A protein surface that mixes lysines with small hydroxyl groups and scattered nonpolar side chains poses an awkward problem. Its polar groups are comfortable in water, so a binder has to repay them for any water it displaces while still fitting closely against the greasy parts. Here that surface belonged to a flavin reductase family protein from Sporomusa, and the binder was a nanobody of 118 residues.

The target sequence, possibly one domain of the protein: MNKVKVPNRPFGPFPTILAGADVMGKPNYVTVGACGVVSLQPVLYISLKSTHYTTIGVKENGFFSVNIPSADMVQKTDYCGVVSGKTTDKSKLFTAFYDELGKAPMISECPMNMLCKVIQRHAYI

The starting nanobody: QVKLEESGGGLVQAGGSLRLSCAASGSDHPFEEMGWFRQAPGKEREFVADISYDGREIYYADSVKGRFTIYRDNYKNTVYLQMNSLKPEDTAVYYCNADDDVVWRVYWGQGTQVTVSS

The two are predicted to dock like this:
Amino acid sequence: MNKVKVPNRPFGPFPTILAGADVMGKPNYVTVGACGVVSLQPVLYISLKSTHYTTIGVKENGFFSVNIPSADMVQKTDYCGVVSGKTTDKSKLFTAFYDELGKAPMISECPMNMLCKVIQRHAYI
Amino acid sequence: QVKLEESGGGLVQAGGSLRLSCAASGSDHPFEEMGWFRQAPGKEREFVADISYDGREIYYADSVKGRFTIYRDNYKNTVYLQMNSLKPEDTAVYYCNADDDVVWRVYWGQGTQVTVSS
């Protein structure tokens, strides 16, 4: 069994996800690299920059979606991470769907979607 | 008890300038972002500009970039929008907002009317 030394990094692969929220009446999405399980209750976390356009929607609605992209979505996923909804309308990048309560847009093209209620938040400076 | 009070709106001819002001009161801590949205009749409210507390992150909508300048005075807890080269398409009610990360809320002003005549 051969081993290869790799660059020193704090974590292995974490799934990159698309977080979704309605902002000003339209679906908006942002690529998030910080998502994980807090507890099996279940409770998840995501980390959003306070200046993200999506964060406005999350604060006002109290909900967000987590959408797990497939490998063939890499270009659109990267795009959502490098452009801001403040300057670019991302609502047409994906086919949005909602549960019956209409709380946050989920992405039909993504193989997995979670609708999440905000239960706690922490600000990091 | 946070209140945002906009001022500086009015009627102006195309090509003219206006400066909007929004003074925030009732907070015991700074706002992470302050900014402006606008809503024209029959249209959705849209982003115009915002600025972070330290002034290092500034964003403009493409439709106003190069014509509008946002800045803030943290001592007065006030955000300003300098609007130059105004067009009839800029006619809207302009709403100030403040993003409060401490209490996890977005606050909105009542709005100030800007009307740009041809």
């Amino acid at each position: 069994m051969n081993k290869v030394k790799v660059p020193n990094r704090p974590f292995g692969p974490f799934p990159t996800i698309l977080a979704g929220a309605d902002v000003m009446g339209k679906p908006n999405y942002v690529t998030v690299g910080a998502c994980g399980v807090v507890s099996l209750q279940p409770v998840l976390y995501i980390s959003l920059k306070s200046t993200h356009y999506t964060t406005i929607g999350v604060k006002e609605n109290g909900f967000f979606s987590v959408n797990i992209p497939s490998a063939d979505m890499v270009q659109k996923t990267d795009y959502c991470g490098v452009v801001s909804g403040k300057t670019t309308d991302k609502s047409k990048l994906f086919t949005a769907f909602y549960d019956e309560l209409g709380k946050a847009p989920m992405i039909s093209e993504c193989p997995m979607n979670m609708l999440c209620k905000v239960i706690q938040r922490h600000a990091y400076i | 008890q946070v209140k945002l009070e906009e001022s500086g709106g009015g009627l102006v001819q195309a090509g003219g300038s206006l400066r909007l002001s929004c003074a925030a009161s009732g907070s015991d801590h700074p706002f992470e972002e302050m900014g402006w949205f606008r809503q024209a009749p029959g249209k959705e409210r849209e982003f115009v500009a915002d600025i972070s507390y330290d002034g290092r992150e500034i964003y403009y909508a493409d439709s106003v970039k190069g014509r509008f300048t946002i800045y803030r005075d943290n001592y007065k807890n006030t955000v300003y929008l300098q609007m130059n080269s105004l067009k009839p398409e800029d006619t809207a009610v302009y709403y100030c907002n403040a993003d409060d990360d401490v209490v996890w809320r977005v606050y909105w002003g009542q709005g100030t009317q800007v009307t740009v005549s041809s």

All structures and outcomes here were computed, and none was measured in an experiment. Residues are numbered sequentially along each chain, without an antibody numbering scheme.

In the starting model, the nanobody's Glu33 and Asp50 formed salt bridges with target Lys86, while Asp99 and Asp101, in the CDR3 loop, paired with target Lys59. The nanobody's framework also took part, resting Phe37, Arg45 and Trp108 against target Met24. Each candidate was made from the best design so far, the working design, and judged against it.

The first candidate carried D50Y in CDR2, replacing the aspartate that lay against target Lys86 and paired with its charge. It was a poorer predicted binder. The model could not place it reliably on the target, plausibly because tyrosine is bulkier and offers the lysine no negative charge.

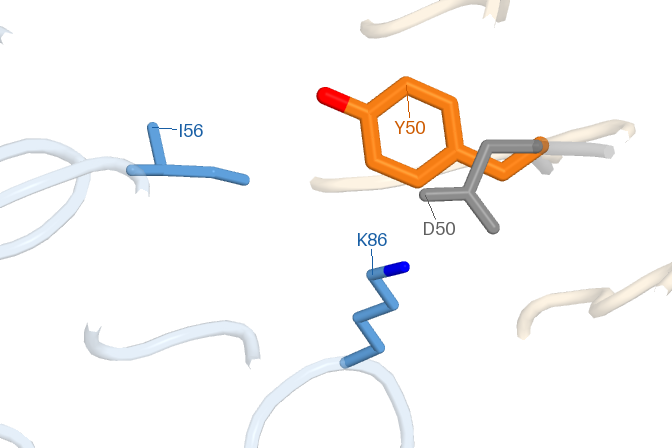
D50Y near target Ile56 and Lys86, with the old side chain in gray, the new one in orange and the target's residues in blue. Each close-up shows one of several predicted models, with close polar atoms joined by dashes; the description keeps to bonds found in a majority of the models.

Next came E32N and E33P in CDR1, with W104F in CDR3. Glu32 had only grazed target Ser50, Glu33 had touched target Thr51 besides pairing with Lys86, and Trp104 had leaned on target Lys59 and Arg121. The result was a better predicted binder, and it became the working design. Asn32 hydrogen-bonded to target Ser50, including through the backbone, although binder Asp101 lost its own hydrogen bond there. Pro33 kept the Thr51 contact without the salt bridge. Phe104 reached target Val58 and Val118 as well as Lys59 and Arg121, suggesting that the smaller ring settled more fully into a nonpolar patch. Since the edits arrived together, none could take the credit alone.

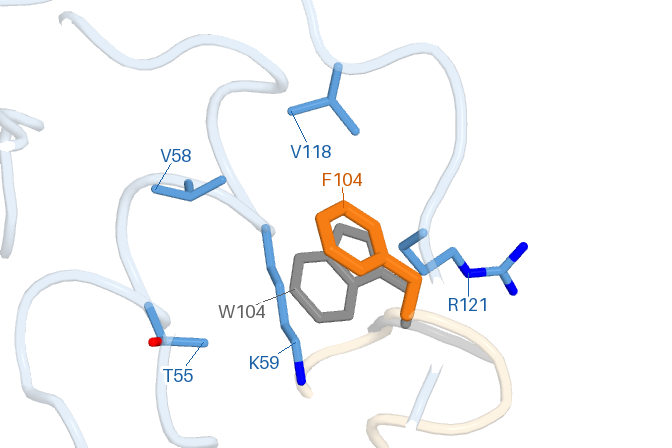
W104F among target Thr55, Val58, Lys59, Val118 and Arg121.

The third candidate combined E57D, F104L and V106I. Glu57 had made a salt bridge to target Lys49 and a hydrogen bond to target Thr51, Phe104 had occupied the valine patch, and Val106 had touched target Lys59. This proved a poorer predicted binder. The shorter Asp57 held no lasting contact, and Leu104 left the valines to lie along target Arg121, His122 and Ala123. Ile106 added contacts with target Ile56 and Glu60, but binder Asp101 lost its salt bridge to Lys59. The new contacts apparently did not make up for those surrendered.

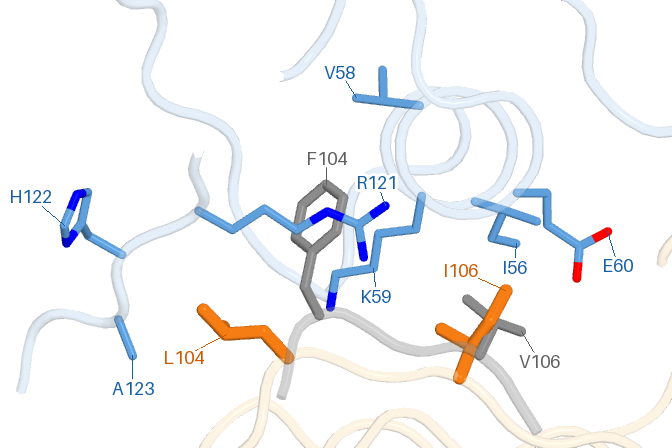
F104L and V106I with target Ile56, Val58, Lys59, Glu60 and Arg121 through Ala123.

F104E, on its own, put an acid in place of the ring that touched target Val58, Lys59, Val118 and Arg121. It gave a poorer predicted binder, with no dependable bound arrangement. A nearby lysine and arginine might seem to invite a carboxylate, but their long hydrocarbon stems, together with the valines, probably made this a place for nonpolar packing.

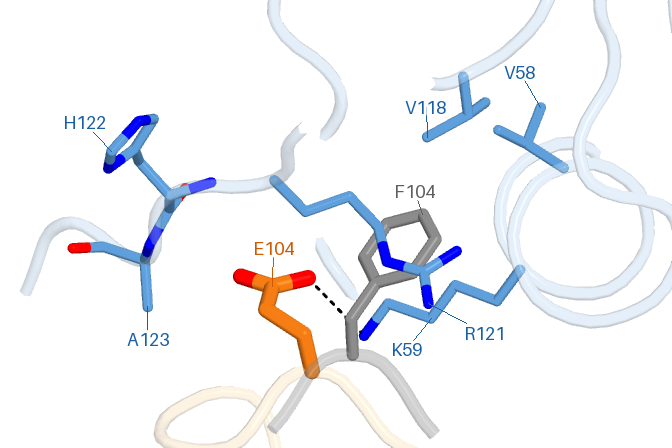
F104E beside target Val58, Lys59, Val118 and Arg121 through Ala123.

Another candidate brought together Y59H, D99Y and F104Y. The binder's Tyr59 had rested on target Ser84 and Lys86, Asp99 had paired with target Lys59, and Phe104 had covered the valine patch. It was a far poorer predicted binder. Its position on the target was uncertain, so the contacts offered no explanation, though removing a salt bridge and bringing a hydroxyl toward the valines were both plausible costs.

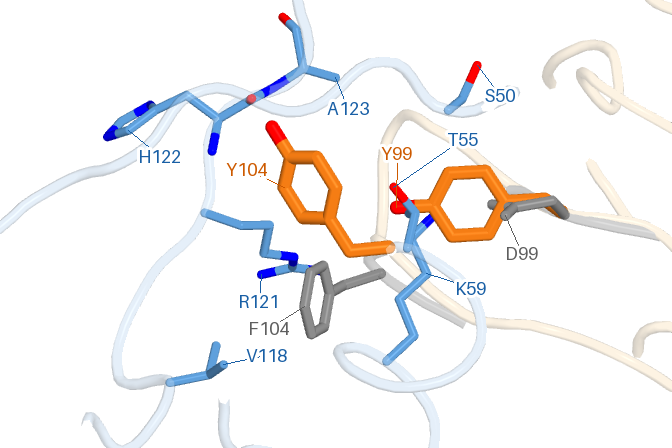
F104Y and D99Y laid onto the earlier design's pose, near target Ser50, Lys59, Val118 and Arg121.

D50E, Y59E and V103P followed. Asp50 and Tyr59 had both contacted target Lys86, and Val103 had made a backbone hydrogen bond to target Arg121. A far poorer predicted binder resulted, and the model settled on no convincing complex. Keeping a negative charge at binder position 50 was not enough in this company. Glutamate's extra length, the missing aromatic ring or proline's lack of a backbone NH could each have mattered.

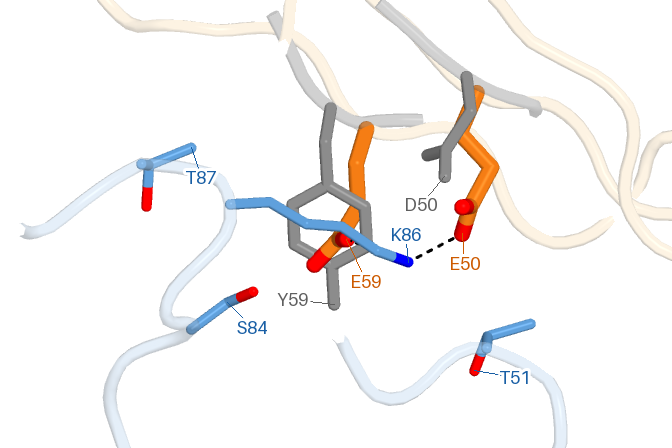
Y59E and D50E with target Thr51, Ser84, Lys86 and Thr87.

The seventh candidate joined D50Y to D100Y and V106I. Asp50 had been the partner of target Lys86, while Asp100 had brushed target Lys59 and Val106 had sat against it. This was a much poorer predicted binder, and it could not be placed with confidence. D50Y had already hurt the starting design by itself, which made it a natural suspect without clearing the others.

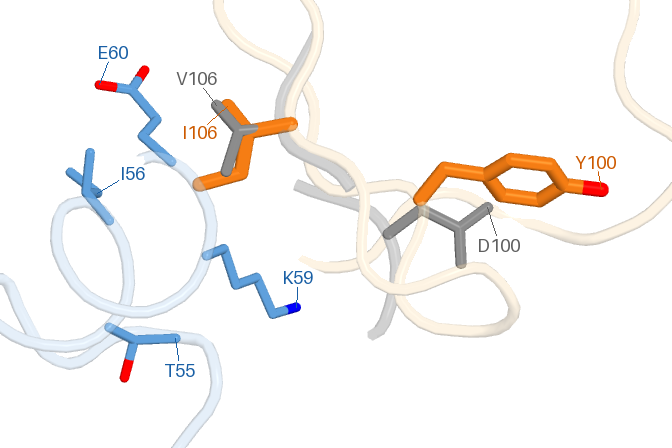
V106I and D100Y near target Thr55, Ile56, Lys59 and Glu60.

N32D, Y59I and F104I changed the asparagine bonded to target Ser50, the tyrosine on target Ser84 and Lys86, and the phenylalanine on the target's valines. Together they made a far poorer predicted binder. No trustworthy contacts emerged. Isoleucine is nonpolar, but its branched shape may have been a poor substitute for either flat ring, and Asp32 added a charge where a neutral amide had served.

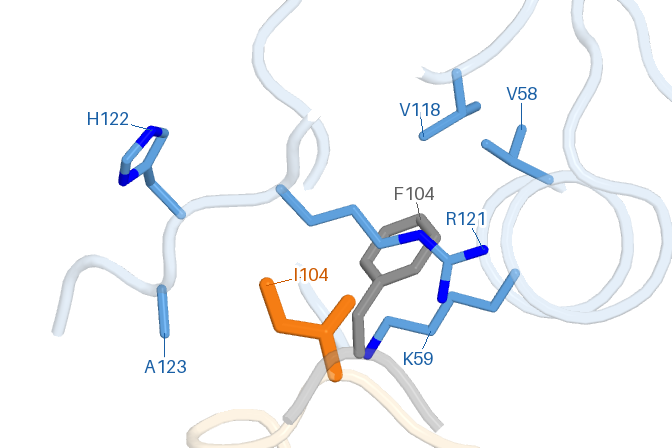
F104I with target Val58, Lys59, Val118 and Arg121 through Ala123.

The next candidate restored the original CDR1 through N32E and P33E, and added R105K. Asn32 had bonded to target Ser50, Pro33 had touched target Thr51, and Arg105 had only skimmed target Lys59. It came out a poorer predicted binder, without a reliable placement. Because Phe104 was still present, this hinted that the earlier CDR1 edits had been useful, although R105K clouded the comparison.

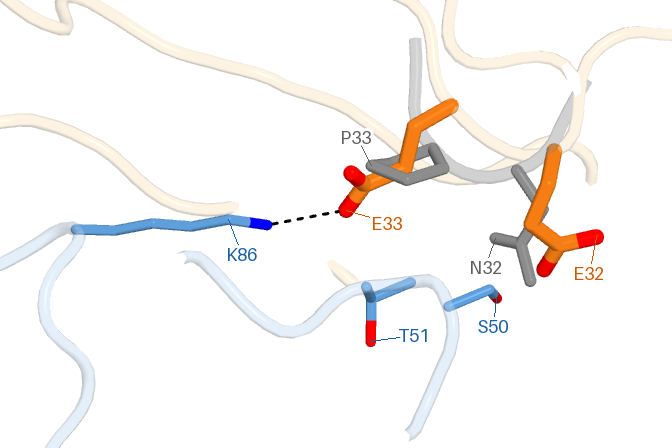
P33E and N32E near target Ser50, Thr51 and Lys86.

E57D, Y59W and D101P were then tried together. Glu57 had engaged target Lys49 and Thr51, Tyr59 had lain on target Ser84 and Lys86, and Asp101 had touched target Ser50 while pairing with Lys59. The candidate was a far poorer predicted binder. With no credible complex to inspect, the shorter acid, the larger ring and the stiffened loop all remained possible causes.

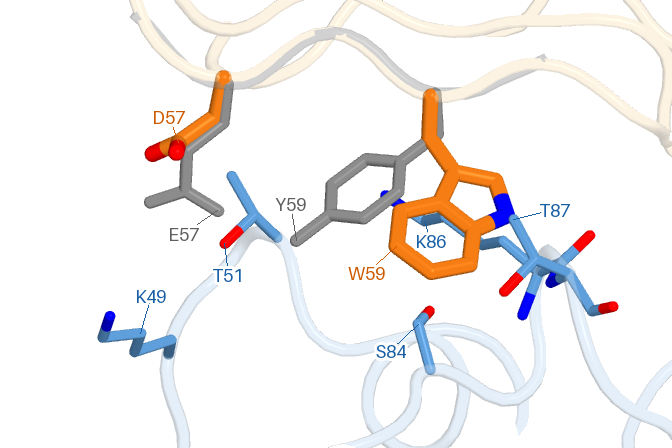
Y59W and E57D laid onto the earlier design's pose, with target Lys49, Thr51, Ser84, Lys86 and Thr87.

The eleventh candidate altered CDR2 with D50P, S52P and Y59N. Asp50 and Tyr59 had both met target Lys86, and Ser52 had made glancing contact with target Thr51. It too was a far poorer predicted binder, and its binding geometry was unresolved. The edits removed an acid and a ring from around the lysine, and the prolines may also have distorted the backbone.

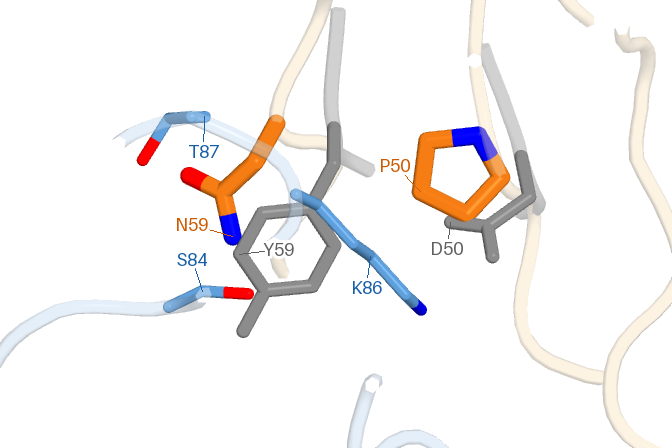
Y59N and D50P laid onto the earlier design's pose, beside target Ser84, Lys86 and Thr87.

D101E lengthened by one methylene the acid that touched target Ser50 and paired with target Lys59. This yielded a better predicted binder and was carried into the working design. Glu101 stayed against Ser50 but no longer made the salt bridge. Elsewhere, binder Tyr59 gained contact with target Thr87 and binder Trp108 packed against target Glu60, while binder Val102 lost a backbone hydrogen bond to target Arg121. The benefit may have come from a small resettling of the interface, since the local contacts did not explain it.

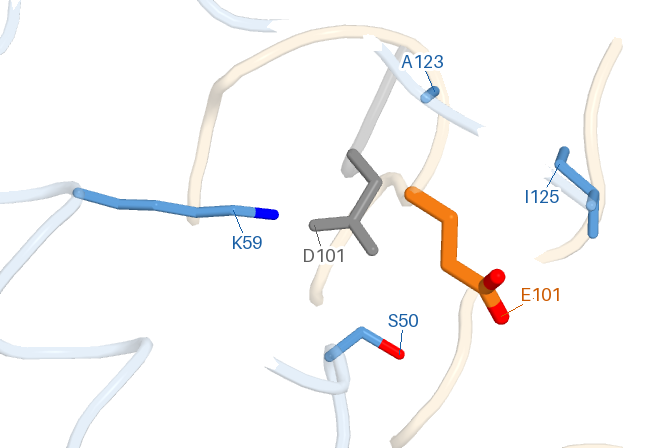
D101E with target Ser50, Lys59, Ala123 and Ile125.

E57Y, Y59W and F104Y came next. Glu57 had bonded to target Lys49 and Thr51, Tyr59 had spanned target Ser84, Lys86 and Thr87, and Phe104 had remained on the valine patch. The combination was a far poorer predicted binder, with no well-defined way of sitting on the target. Y59W and F104Y both preserved aromatic rings, so size and polarity may have mattered too, but their effects could not be separated from that of E57Y.

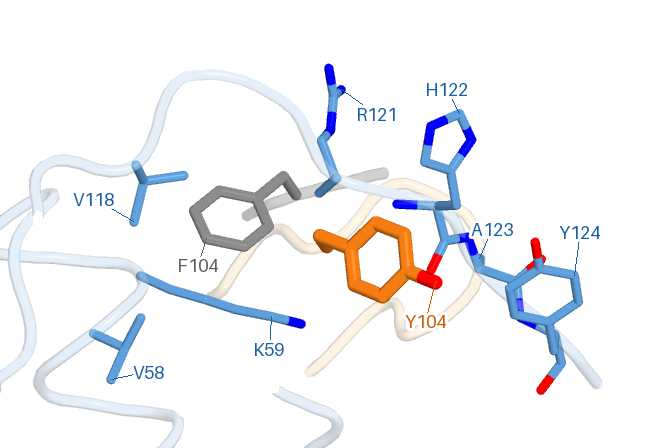
F104Y laid onto the earlier design's pose, among target Val58, Lys59, Val118 and Arg121 through Tyr124.

Another candidate carried S52N, G55K and V103E. Ser52 had lightly touched target Thr51, Gly55 had no persistent target contact, and Val103 by now only grazed target Lys59 and Arg121. It was a better predicted binder, and all three edits entered the working design. Asn52 settled against Thr51, Glu103 made a backbone hydrogen bond to Lys59, and Lys55 still had no steady partner. Binder Val106 gained target Ile56, whereas binder Phe47 lost target Tyr53 and binder Glu57 lost its bonds to target Lys49 and Thr51. Firmer contact at previously loose positions may have outweighed those losses, though no edit was tested alone.

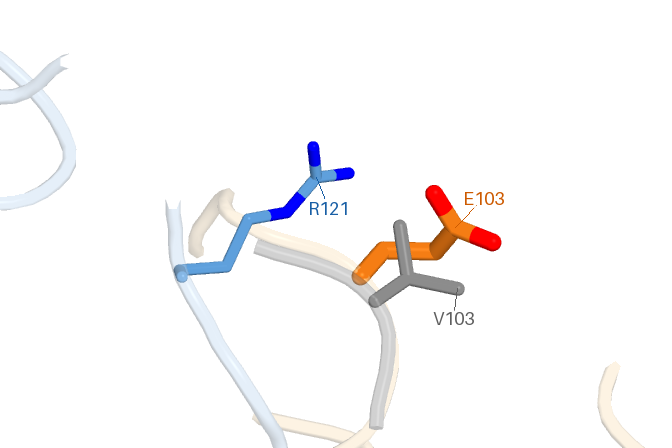
V103E beside target Arg121.

D50T swapped the aspartate paired with target Lys86 for a neutral residue of similar size. That single edit produced a far poorer predicted binder, for which the model found no reliable placement. As both small threonine and large tyrosine had hurt on their own, the lost charge was a likelier common cause than bulk.

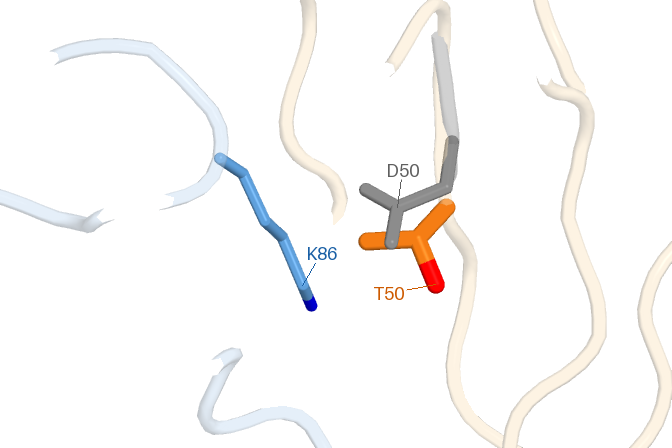
D50T beside target Lys86.

The best design overall therefore carried E32N, E33P, S52N, G55K, D101E, V103E and W104F. It was a far better predicted binder than the starting nanobody, although confidence in its modelled interface was only moderate.

Its sequence: QVKLEESGGGLVQAGGSLRLSCAASGSDHPFNPMGWFRQAPGKEREFVADINYDKREIYYADSVKGRFTIYRDNYKNTVYLQMNSLKPEDTAVYYCNADDEVEFRVYWGQGTQVTVSS

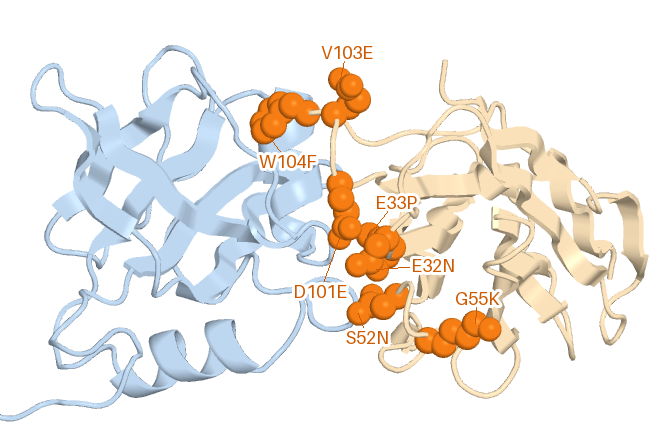
The whole final complex, with the target in pale blue, the binder in pale orange and the side chains that differ from the start as orange spheres.

The predictions favored a binder that met target Lys86 with an aspartate at position 50, accompanied by the rings of Phe47 and Tyr59, and that put phenylalanine at position 104 against target Val58 and Val118. Single edits supported the importance of binder positions 50 and 104. The case for Tyr59 was less direct, since every candidate replacing it was much poorer but also carried other edits.

Around those anchors, the favored design offered Asn32 and Glu101 to target Ser50, Pro33 and Asn52 to target Thr51, and the charge of Asp99 to target Lys59, while its unedited framework covered target Met24. The predictions argued against removing the acid at binder position 50 or introducing one at 104 and, more tentatively, against trading the rings of Tyr59 and Phe104 for aliphatic, larger or more polar side chains.